User: The target is endoribonuclease YbeY from the Patescibacteria group: MISIEVMNLTKQKIAEKDVMLTIKKIIKKLRQKKGFSFLKTVDLSIAFIGEGEMKKINKKYRKINKPTDELSFLLSKTKTKLSGEILLCPTIINQKNYSLLTTHYSLKLNYLLAHAFLHLCGFDHKTNKQYKVMEKIAKKLY

The starting nanobody, numbered sequentially along its chain, is: QVQLVETGGGLVQPGGSLRLSCTASGFTVKVKFLTWYRQAPGKQRELVAVILTSVELQNYTDSVRGRFTISRDNTKNMVYLQMNSLKPEDTAVYYCNVGSSNSWGQGTQVTVSS

Computed backbone of the complex, before any changes:
Amino acid sequence: MISIEVMNLTKQKIAEKDVMLTIKKIIKKLRQKKGFSFLKTVDLSIAFIGEGEMKKINKKYRKINKPTDELSFLLSKTKTKLSGEILLCPTIINQKNYSLLTTHYSLKLNYLLAHAFLHLCGFDHKTNKQYKVMEKIAKKLY
Amino acid sequence: QVQLVETGGGLVQPGGSLRLSCTASGFTVKVKFLTWYRQAPGKQRELVAVILTSVELQNYTDSVRGRFTISRDNTKNMVYLQMNSLKPEDTAVYYCNVGSSNSWGQGTQVTVSS
């Protein structure tokens, strides 16, 4: 079961239904891979927030007094269930260059959704092997 | 199925205050969003206030910022909306929503009139 909630708390136009479809596609593709049995049940919320709110949260939880494009919060992970929250800041996403072949906002957002969800799943960039695996998976998800 | 009951509406004069309450019953969910919406006559339902519960972030639509406060009582599964400095344009039926629920209550009428 995949339960996704998307909420836009900014004045910027966000295609919330497209975000919903993209993240569901990412989860379904990951479910097919070995080692992702914890994605049998997914309970995820995604919220778009402003720079001010992102700055406050980033300072509180990461001790960095400035906004960022994305924050992820793992709420629970069992053998068959993942529950978490992803916070996104559209203004910062618009400003950033993700080393993509394009500057289209929708493609930047899809890239970031894939990376944010992989971080929730426990991926990081601490080793070259982890980085290569994460990037390879992310490119196939969007 | 989650059932939502909104209470606390009524008739108040401009500048007055009301406190709305929302009781969620039925199934206890891991609640990520707590929201208040309103629907004025002839208009679409609009978001008024939200709590993102894991990070305790409150956000408000611009027309109520500084006048309304959303809060919750975790021990009672209750959500509140404190409405101060009420204006005639705040007249609406107010609805709460809890988490991923697609259920809506009957709402509570707030009327601000001299």
């Amino acid at each position: 079961m995949i339960s996704i909630e998307v909420m836009n708390l900014t004045k910027q136009k966000i295609a919330e239904k497209d975000v919903m479809l993209t993240i569901k596609k990412i989860i379904k593709k990951l479910r097919q891979k070995k080692g992702f049995s914890f994605l049998k049940t997914v309970d995820l919320s995604i919220a778009f927030i402003g720079e001010g709110e992102m700055k406050k949260i980033n300072k509180k939880y990461r001790k960095i007094n400035k906004p960022t494009d994305e924050l992820s919060f793992l709420l629970s992970k069992t053998k068959t269930k993942l529950s978490g929250e992803i916070l996104l800041c559209p203004t910062i996403i618009n400003q950033k260059n993700y080393s993509l072949l394009t500057t289209h906002y929708s493609l930047k957002l899809n890239y970031l959704l894939a990376h944010a969800f992989l971080h929730l799943c426990g991926f990081d960039h601490k080793t070259n092997k982890q980085y290569k695996v994460m990037e390879k998976i992310a490119k196939k998800l969007y | 199925q989650v059932q939502l009951v909104e209470t606390g509406g009524g008739l108040v004069q401009p500048g007055g205050s009301l406190r709305l309450s929302c009781t969620a019953s039925g199934f206890t969910v891991k609640v990520k969003f707590l929201t208040w919406y309103r629907q004025a006559p002839g208009k679409q339902r609009e978001l008024v206030a939200v709590i993102l519960t894991s990070v305790e972030l409150q956000n408000y639509t611009d027309s109520v910022r500084g006048r309304f406060t959303i809060s919750r009582d975790n021990t009672k599964n209750m959500v509140y909306l404190q409405m101060n400095s009420l204006k005639p344009e705040d007249t609406a039926v107010y609805y709460c929503n809890v988490g991923s629920s697609n259920s809506w209550g009957q709402g509570t009428q707030v009327t601000v009139s001299s």

Where do they meet?

Model: On the target's strands, around Glu5, Met7, Ala47 and Glu85, and on neighbouring loop and helical residues. The binder's CDR2 supplies most of the contacts. All structures and outcomes here come from computer predictions, not measurements.

User: How do phenylalanine in place of Leu52 and aspartate in place of Gly99 affect the bound state?

Model: It is predicted to be greatly destabilised, with no reliable pose. Leu52 in CDR2 originally rests on target Ala47, and Gly99 in CDR3 grazes target Glu5. Crowding by the ring or repulsion between the acids could be responsible.

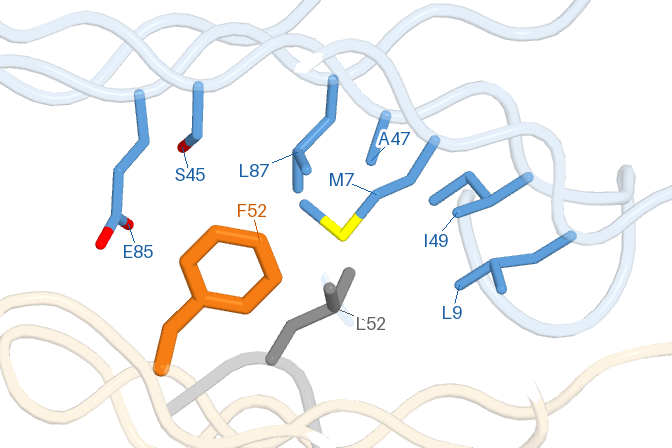
Phenylalanine replacing Leu52 near target Ala47 and Glu85, with the old side chain gray, the new one orange and target residues blue. Throughout, dashed lines are the polar contacts of just the one model drawn; the description keeps to bonds found in a majority of the models.

User: How would binding shift with arginine in place of Lys30, in CDR1?

Model: It would probably not shift. Lysine sits near the similarly charged target Lys81, whereas arginine finds no steady partner. Binder Ser100 also loses its backbone hydrogen bond to target Glu5.

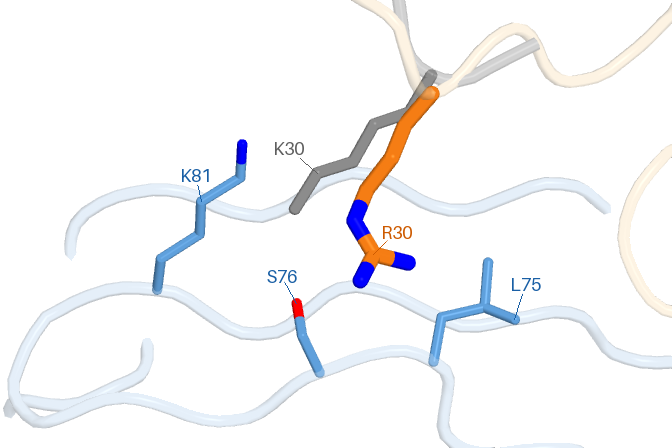
Arginine replacing Lys30, with target Leu75, Ser76 and Lys81.

User: How would you label glycine in place of Lys32, with asparagine for Leu52, alanine for Ser54 and threonine for Val55?

Model: Highly detrimental in the prediction, leaving no credible pose. Alanine cannot keep Ser54's hydrogen bond to target Glu85, and threonine adds polarity where Val55 meets target Tyr61 and Phe73. Either may matter, but no swap is isolated.

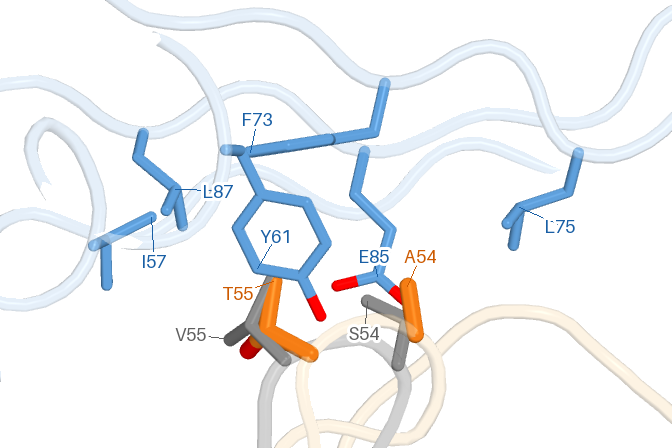
Threonine replacing Val55 and alanine replacing Ser54, with target Tyr61, Phe73, Leu75 and Glu85.

User: What does glycine in place of Phe33 do to the complex?

Model: It is expected to weaken it severely, and no dependable pose emerges. This CDR1 ring covers target Glu5, Met7, Ser45 and Ala47, so removing it probably hollows out the interface.

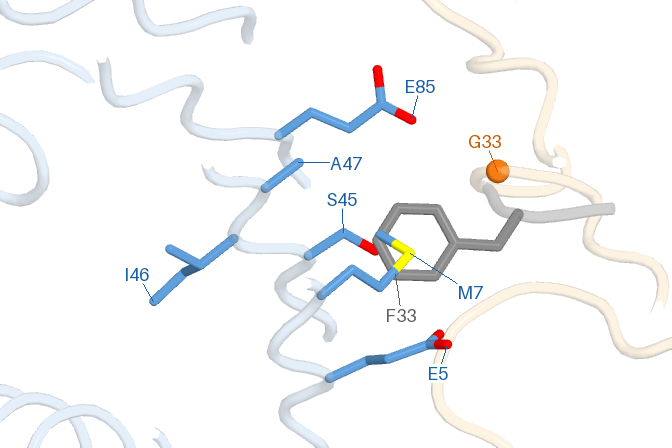
Glycine replacing Phe33, with target Glu5, Met7, Ser45 and Ala47.

User: Which way does binding move with asparagine in place of Val50?

Model: Sharply downward in the prediction, again without a trustworthy pose. This CDR2 valine lies against target Met7 and Leu9, greasy neighbours that probably suit an amide poorly.

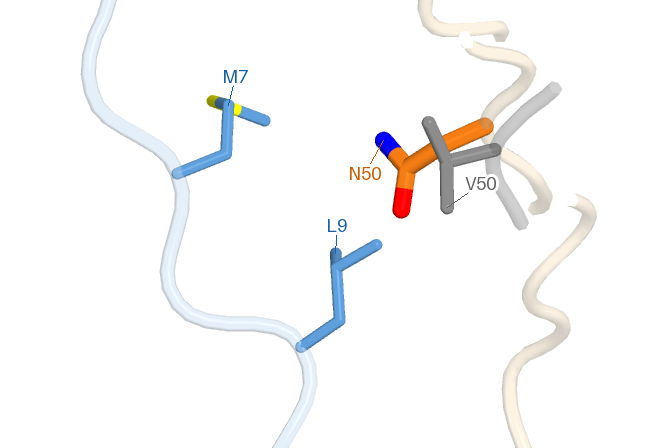
Asparagine replacing Val50, with target Met7 and Leu9.

User: What happens to the bound state with serine in place of Val29, alanine for Val31, glycine for Lys32 and glutamine for Ser100?

Model: It is predicted to be stabilised, making this the best design so far. Ser100's backbone bond to target Glu5 gives way to glutamine bonding to the backbone of target Val6 and resting on target Met7. The smaller CDR1 residues only brush the target, but may let the loop settle closer: Phe33 gains a backbone bond to target Glu5. The swaps share the credit.

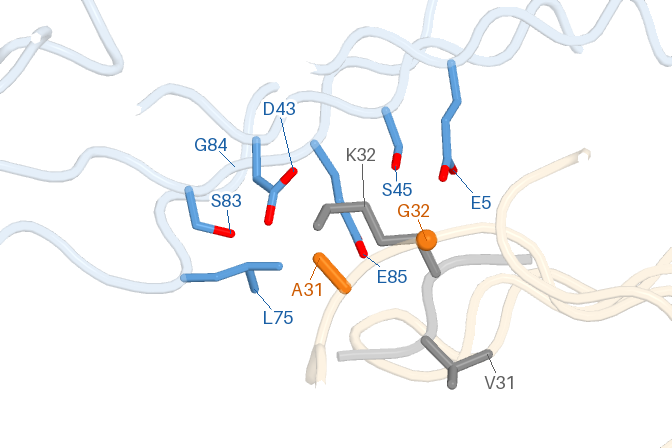
Glycine replacing Lys32 and alanine replacing Val31, with target Glu5, Ser45 and Glu85.

User: From there, how would binding shift with arginine in place of Gly99?

Model: It would probably strengthen, and the swap is kept. Where glycine hardly reaches the target, arginine forms a salt bridge with target Glu5 and hydrogen bonds to target Ser3 and Ser45. A long, positive side chain seems to complement this acidic, polar patch.

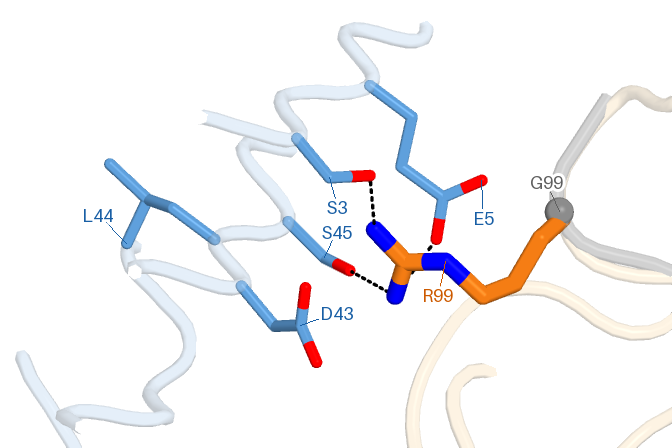
Arginine replacing Gly99, with target Ser3, Glu5 and Ser45.

User: What label fits asparagine in place of Leu52, threonine for Val55, aspartate for Glu56 and arginine for Gln100?

Model: Detrimental, as modelled, so the set is dropped. Asn52 turns packing against target Glu85 into a hydrogen bond, Asp56 keeps a salt bridge to target Lys60, and Arg100 adds one to target Glu16. However, position 55 loses its backbone bond to target Tyr61, and Arg99 its bond to target Ser45. These contacts do not clearly explain the decline.

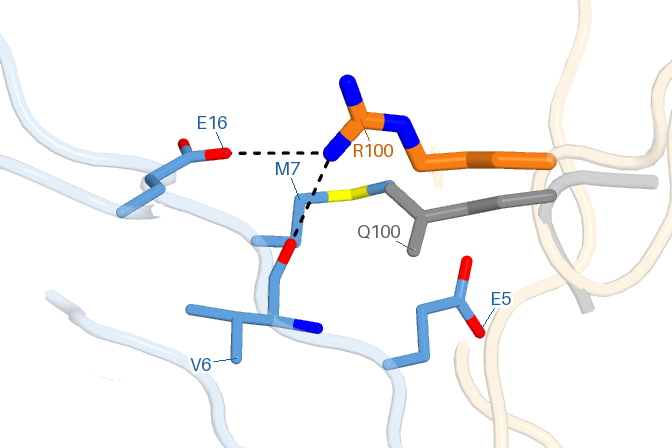
Arginine replacing Gln100, with target Glu5, Val6, Met7 and Glu16.

User: What does tyrosine in place of Phe33 do to the complex's strength?

Model: It greatly reduces the predicted strength. Tyrosine still meets target Glu5 and Met7 but loses target Ser45, Ile46 and Ala47, and binder Glu56 loses its salt bridge. The site apparently accommodates the added hydroxyl poorly.

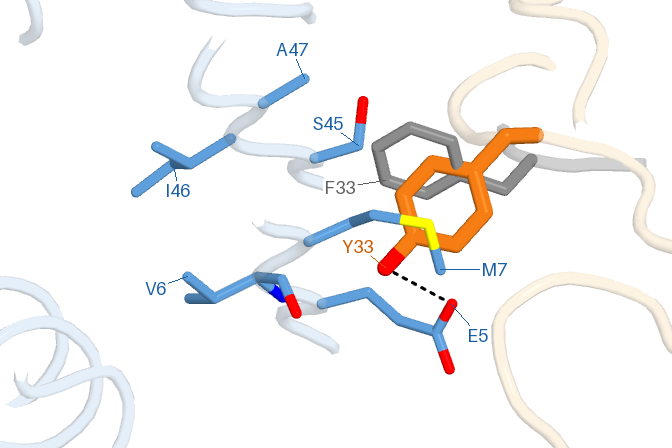
Tyrosine replacing Phe33, with target Glu5, Met7, Ser45, Ile46 and Ala47.

User: Which way does binding go with tyrosine in place of Ser54 and isoleucine in place of Val55?

Model: No real change is predicted, so neither is kept. The larger side chains extend the packing, Tyr54 to target Phe73 and Ile55 to target Leu87. Losing Glu56's salt bridge to target Lys60 may offset that.

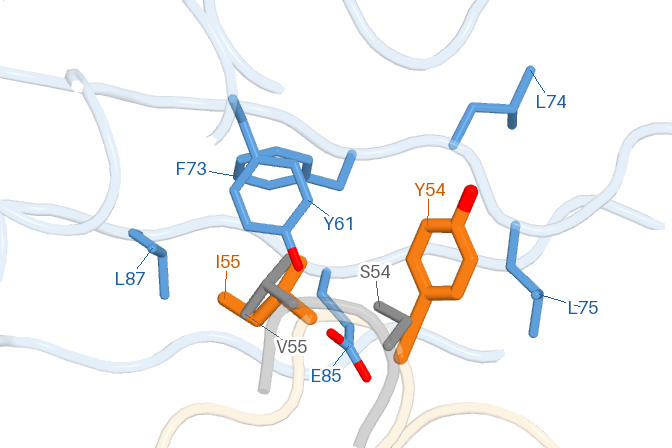
Isoleucine replacing Val55 and tyrosine replacing Ser54, with target Tyr61, Phe73, Leu75 and Leu87.

User: How does the bound state respond to tyrosine in place of Arg99?

Model: It is predicted to be destabilised, so arginine stays. Tyrosine still lies against target Glu5, but the salt bridge and the bonds to target Ser3 and Ser45 disappear. Bulk alone seems insufficient here.

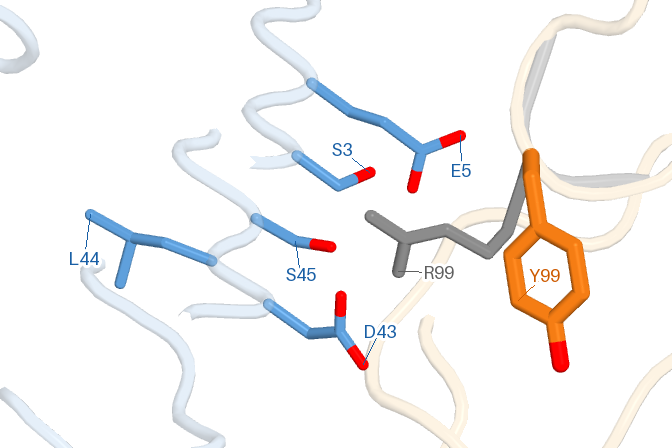
Tyrosine replacing Arg99, with target Ser3, Glu5 and Ser45.

User: How would binding shift with isoleucine in place of both Val55 and Gln100?

Model: It would likely weaken greatly. Ile55 keeps valine's contacts and adds more, but Ile100 loses the bond to target Val6, and neighbouring Arg99 loses its salt bridge and hydrogen bonds. That points toward position 100, without isolating it.

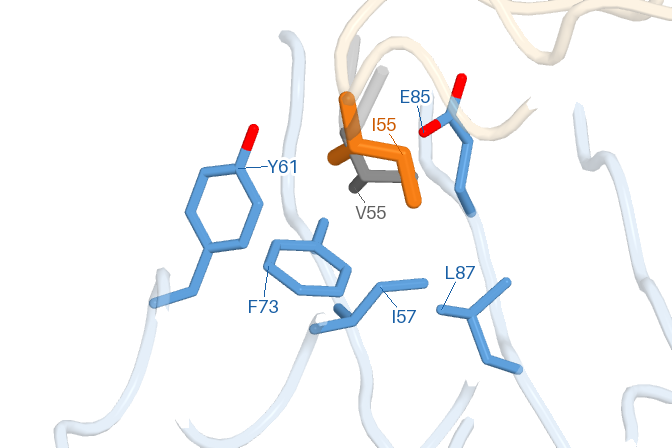
Isoleucine replacing Val55, with target Tyr61, Phe73 and Leu87.

User: How would you label lysine in place of Ser29?

Model: Neutral in the prediction, and it is not kept. Serine grazes target Asp43, while lysine forms a salt bridge with it. Perhaps the pair is too exposed to water to add much.

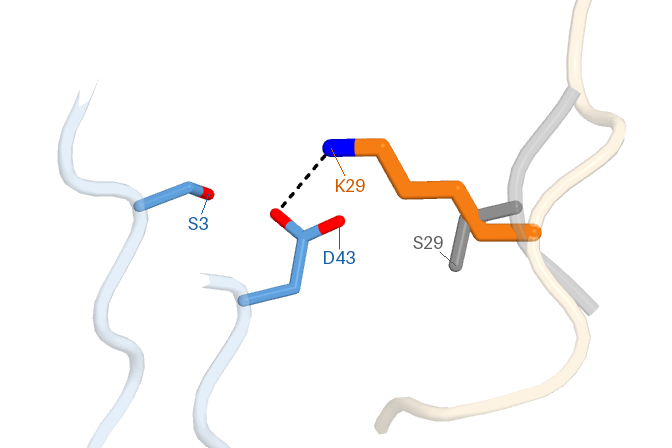
Lysine replacing Ser29, with target Ser3 and Asp43.

User: What do asparagine in place of Leu52 and aspartate in place of Glu56 do to the complex by themselves?

Model: They are expected to strengthen it, and both join the best design so far. Asparagine's amide hydrogen bonds to target Glu85, which leucine only rests against. The shorter Asp56 retains the salt bridge to target Lys60 while packing against it and bonding through the backbone to target Tyr61. CDR1 also gains backbone bonds to target Asp43. The earlier decline with this pair therefore seems to involve Thr55, Arg100 or both.

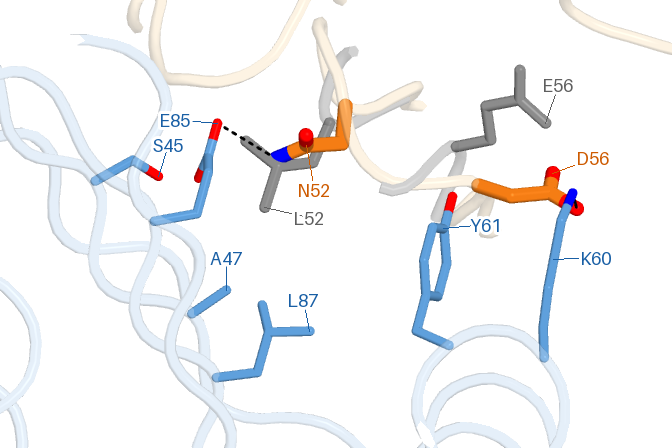
Aspartate replacing Glu56 and asparagine replacing Leu52, with target Lys60, Tyr61 and Glu85.

User: Which way does binding move with alanine in place of Leu57?

Model: Steeply downward, by prediction. This CDR2 leucine nestles against target Ile49, Glu53 and Ile57, whereas alanine meets only target Leu87. CDR1 loses backbone bonds too, suggesting that the leucine steadies the whole pose.

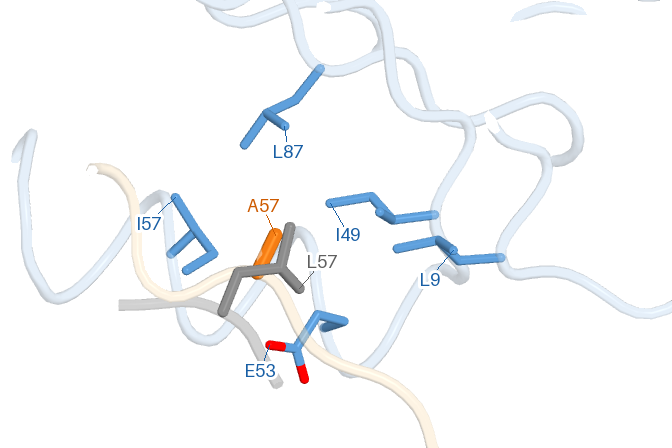
Alanine replacing Leu57, with target Ile49, Glu53, Ile57 and Leu87.

User: How does the bound state fare with glutamate in place of Thr53 and tyrosine in place of Arg99?

Model: It is predicted to be heavily destabilised. Tyrosine forfeits arginine's salt bridges, which by now reach target Asp43 as well as Glu5, and CDR1 loses its bonds to that aspartate. In CDR2, threonine brushes target Glu85, while glutamate finds no steady contact, possibly through repulsion. Their separate costs are unclear.

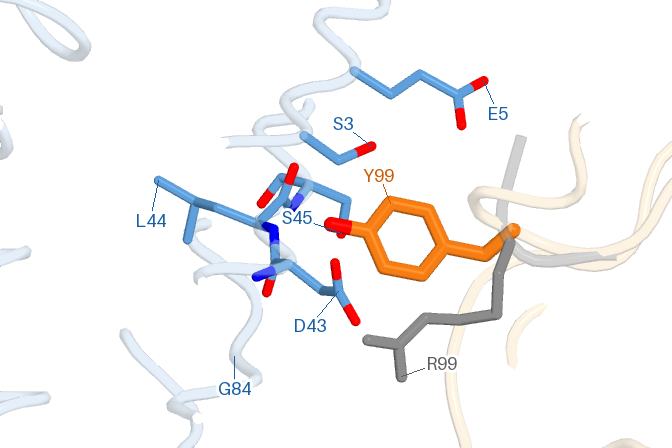
Tyrosine replacing Arg99 near target Glu5, Asp43 and Ser45, with the old binder laid onto the new pose.

User: How would binding shift with leucine in place of Val50?

Model: It would probably stay about level, so valine remains. Both rest on target Leu9, consistent with a need for hydrophobic character here. Binder Leu57 gains contact with that residue, while framework Asp62 loses its salt bridge to target Lys11.

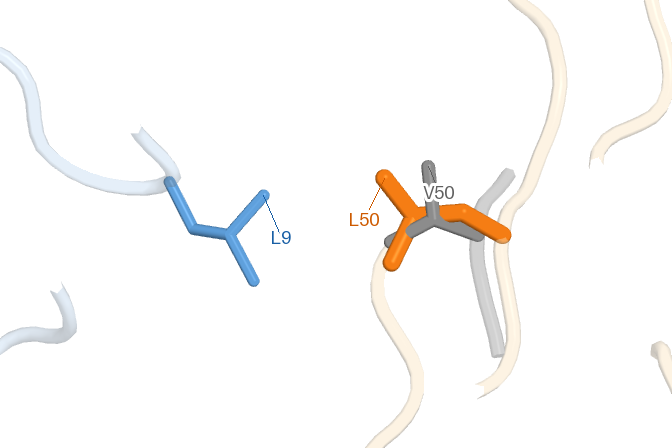
Leucine replacing Val50, with target Leu9.

User: Which design comes out best overall?

Model: The one carrying Ser29, Ala31, Gly32, Asn52, Asp56, Arg99 and Gln100. It has a confidently modelled interface and is predicted to bind far better than the start: QVQLVETGGGLVQPGGSLRLSCTASGFTSKAGFLTWYRQAPGKQRELVAVINTSVDLQNYTDSVRGRFTISRDNTKNMVYLQMNSLKPEDTAVYYCNVRQSNSWGQGTQVTVSS

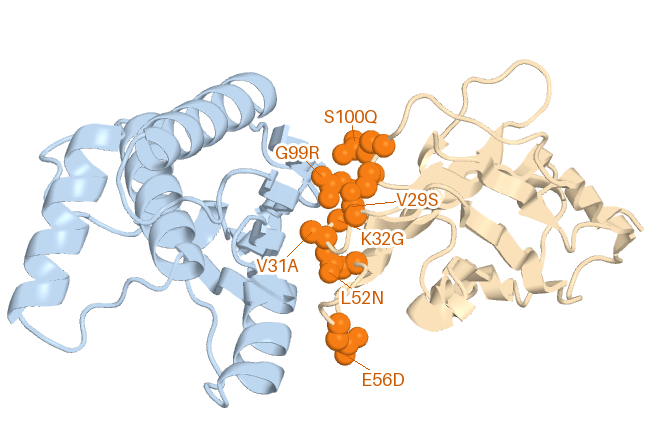
The whole final complex, with the target pale blue, the binder pale orange and side chains that differ from the start as orange spheres.

User: So what does this target want from a binder?

Model: The predictions favor hydrophobic anchors at three binder positions: phenylalanine at 33 over target Met7 and Ala47, valine or leucine at 50 against target Leu9, and leucine at 57 against target Ile49 and Ile57.

Around these, they favor polar partners, most clearly arginine at 99 for target Glu5 and Asp43. Supported only in combination are asparagine at 52 for target Glu85, aspartate at 56 for target Lys60, glutamine at 100 for the backbone of target Val6, and small residues at 29, 31 and 32.

They argue against shrinking the anchors at 33 and 57, adding polarity at 33 or 50, and trading Arg99 for tyrosine. Extra packing or an additional salt bridge does not by itself ensure better predicted binding.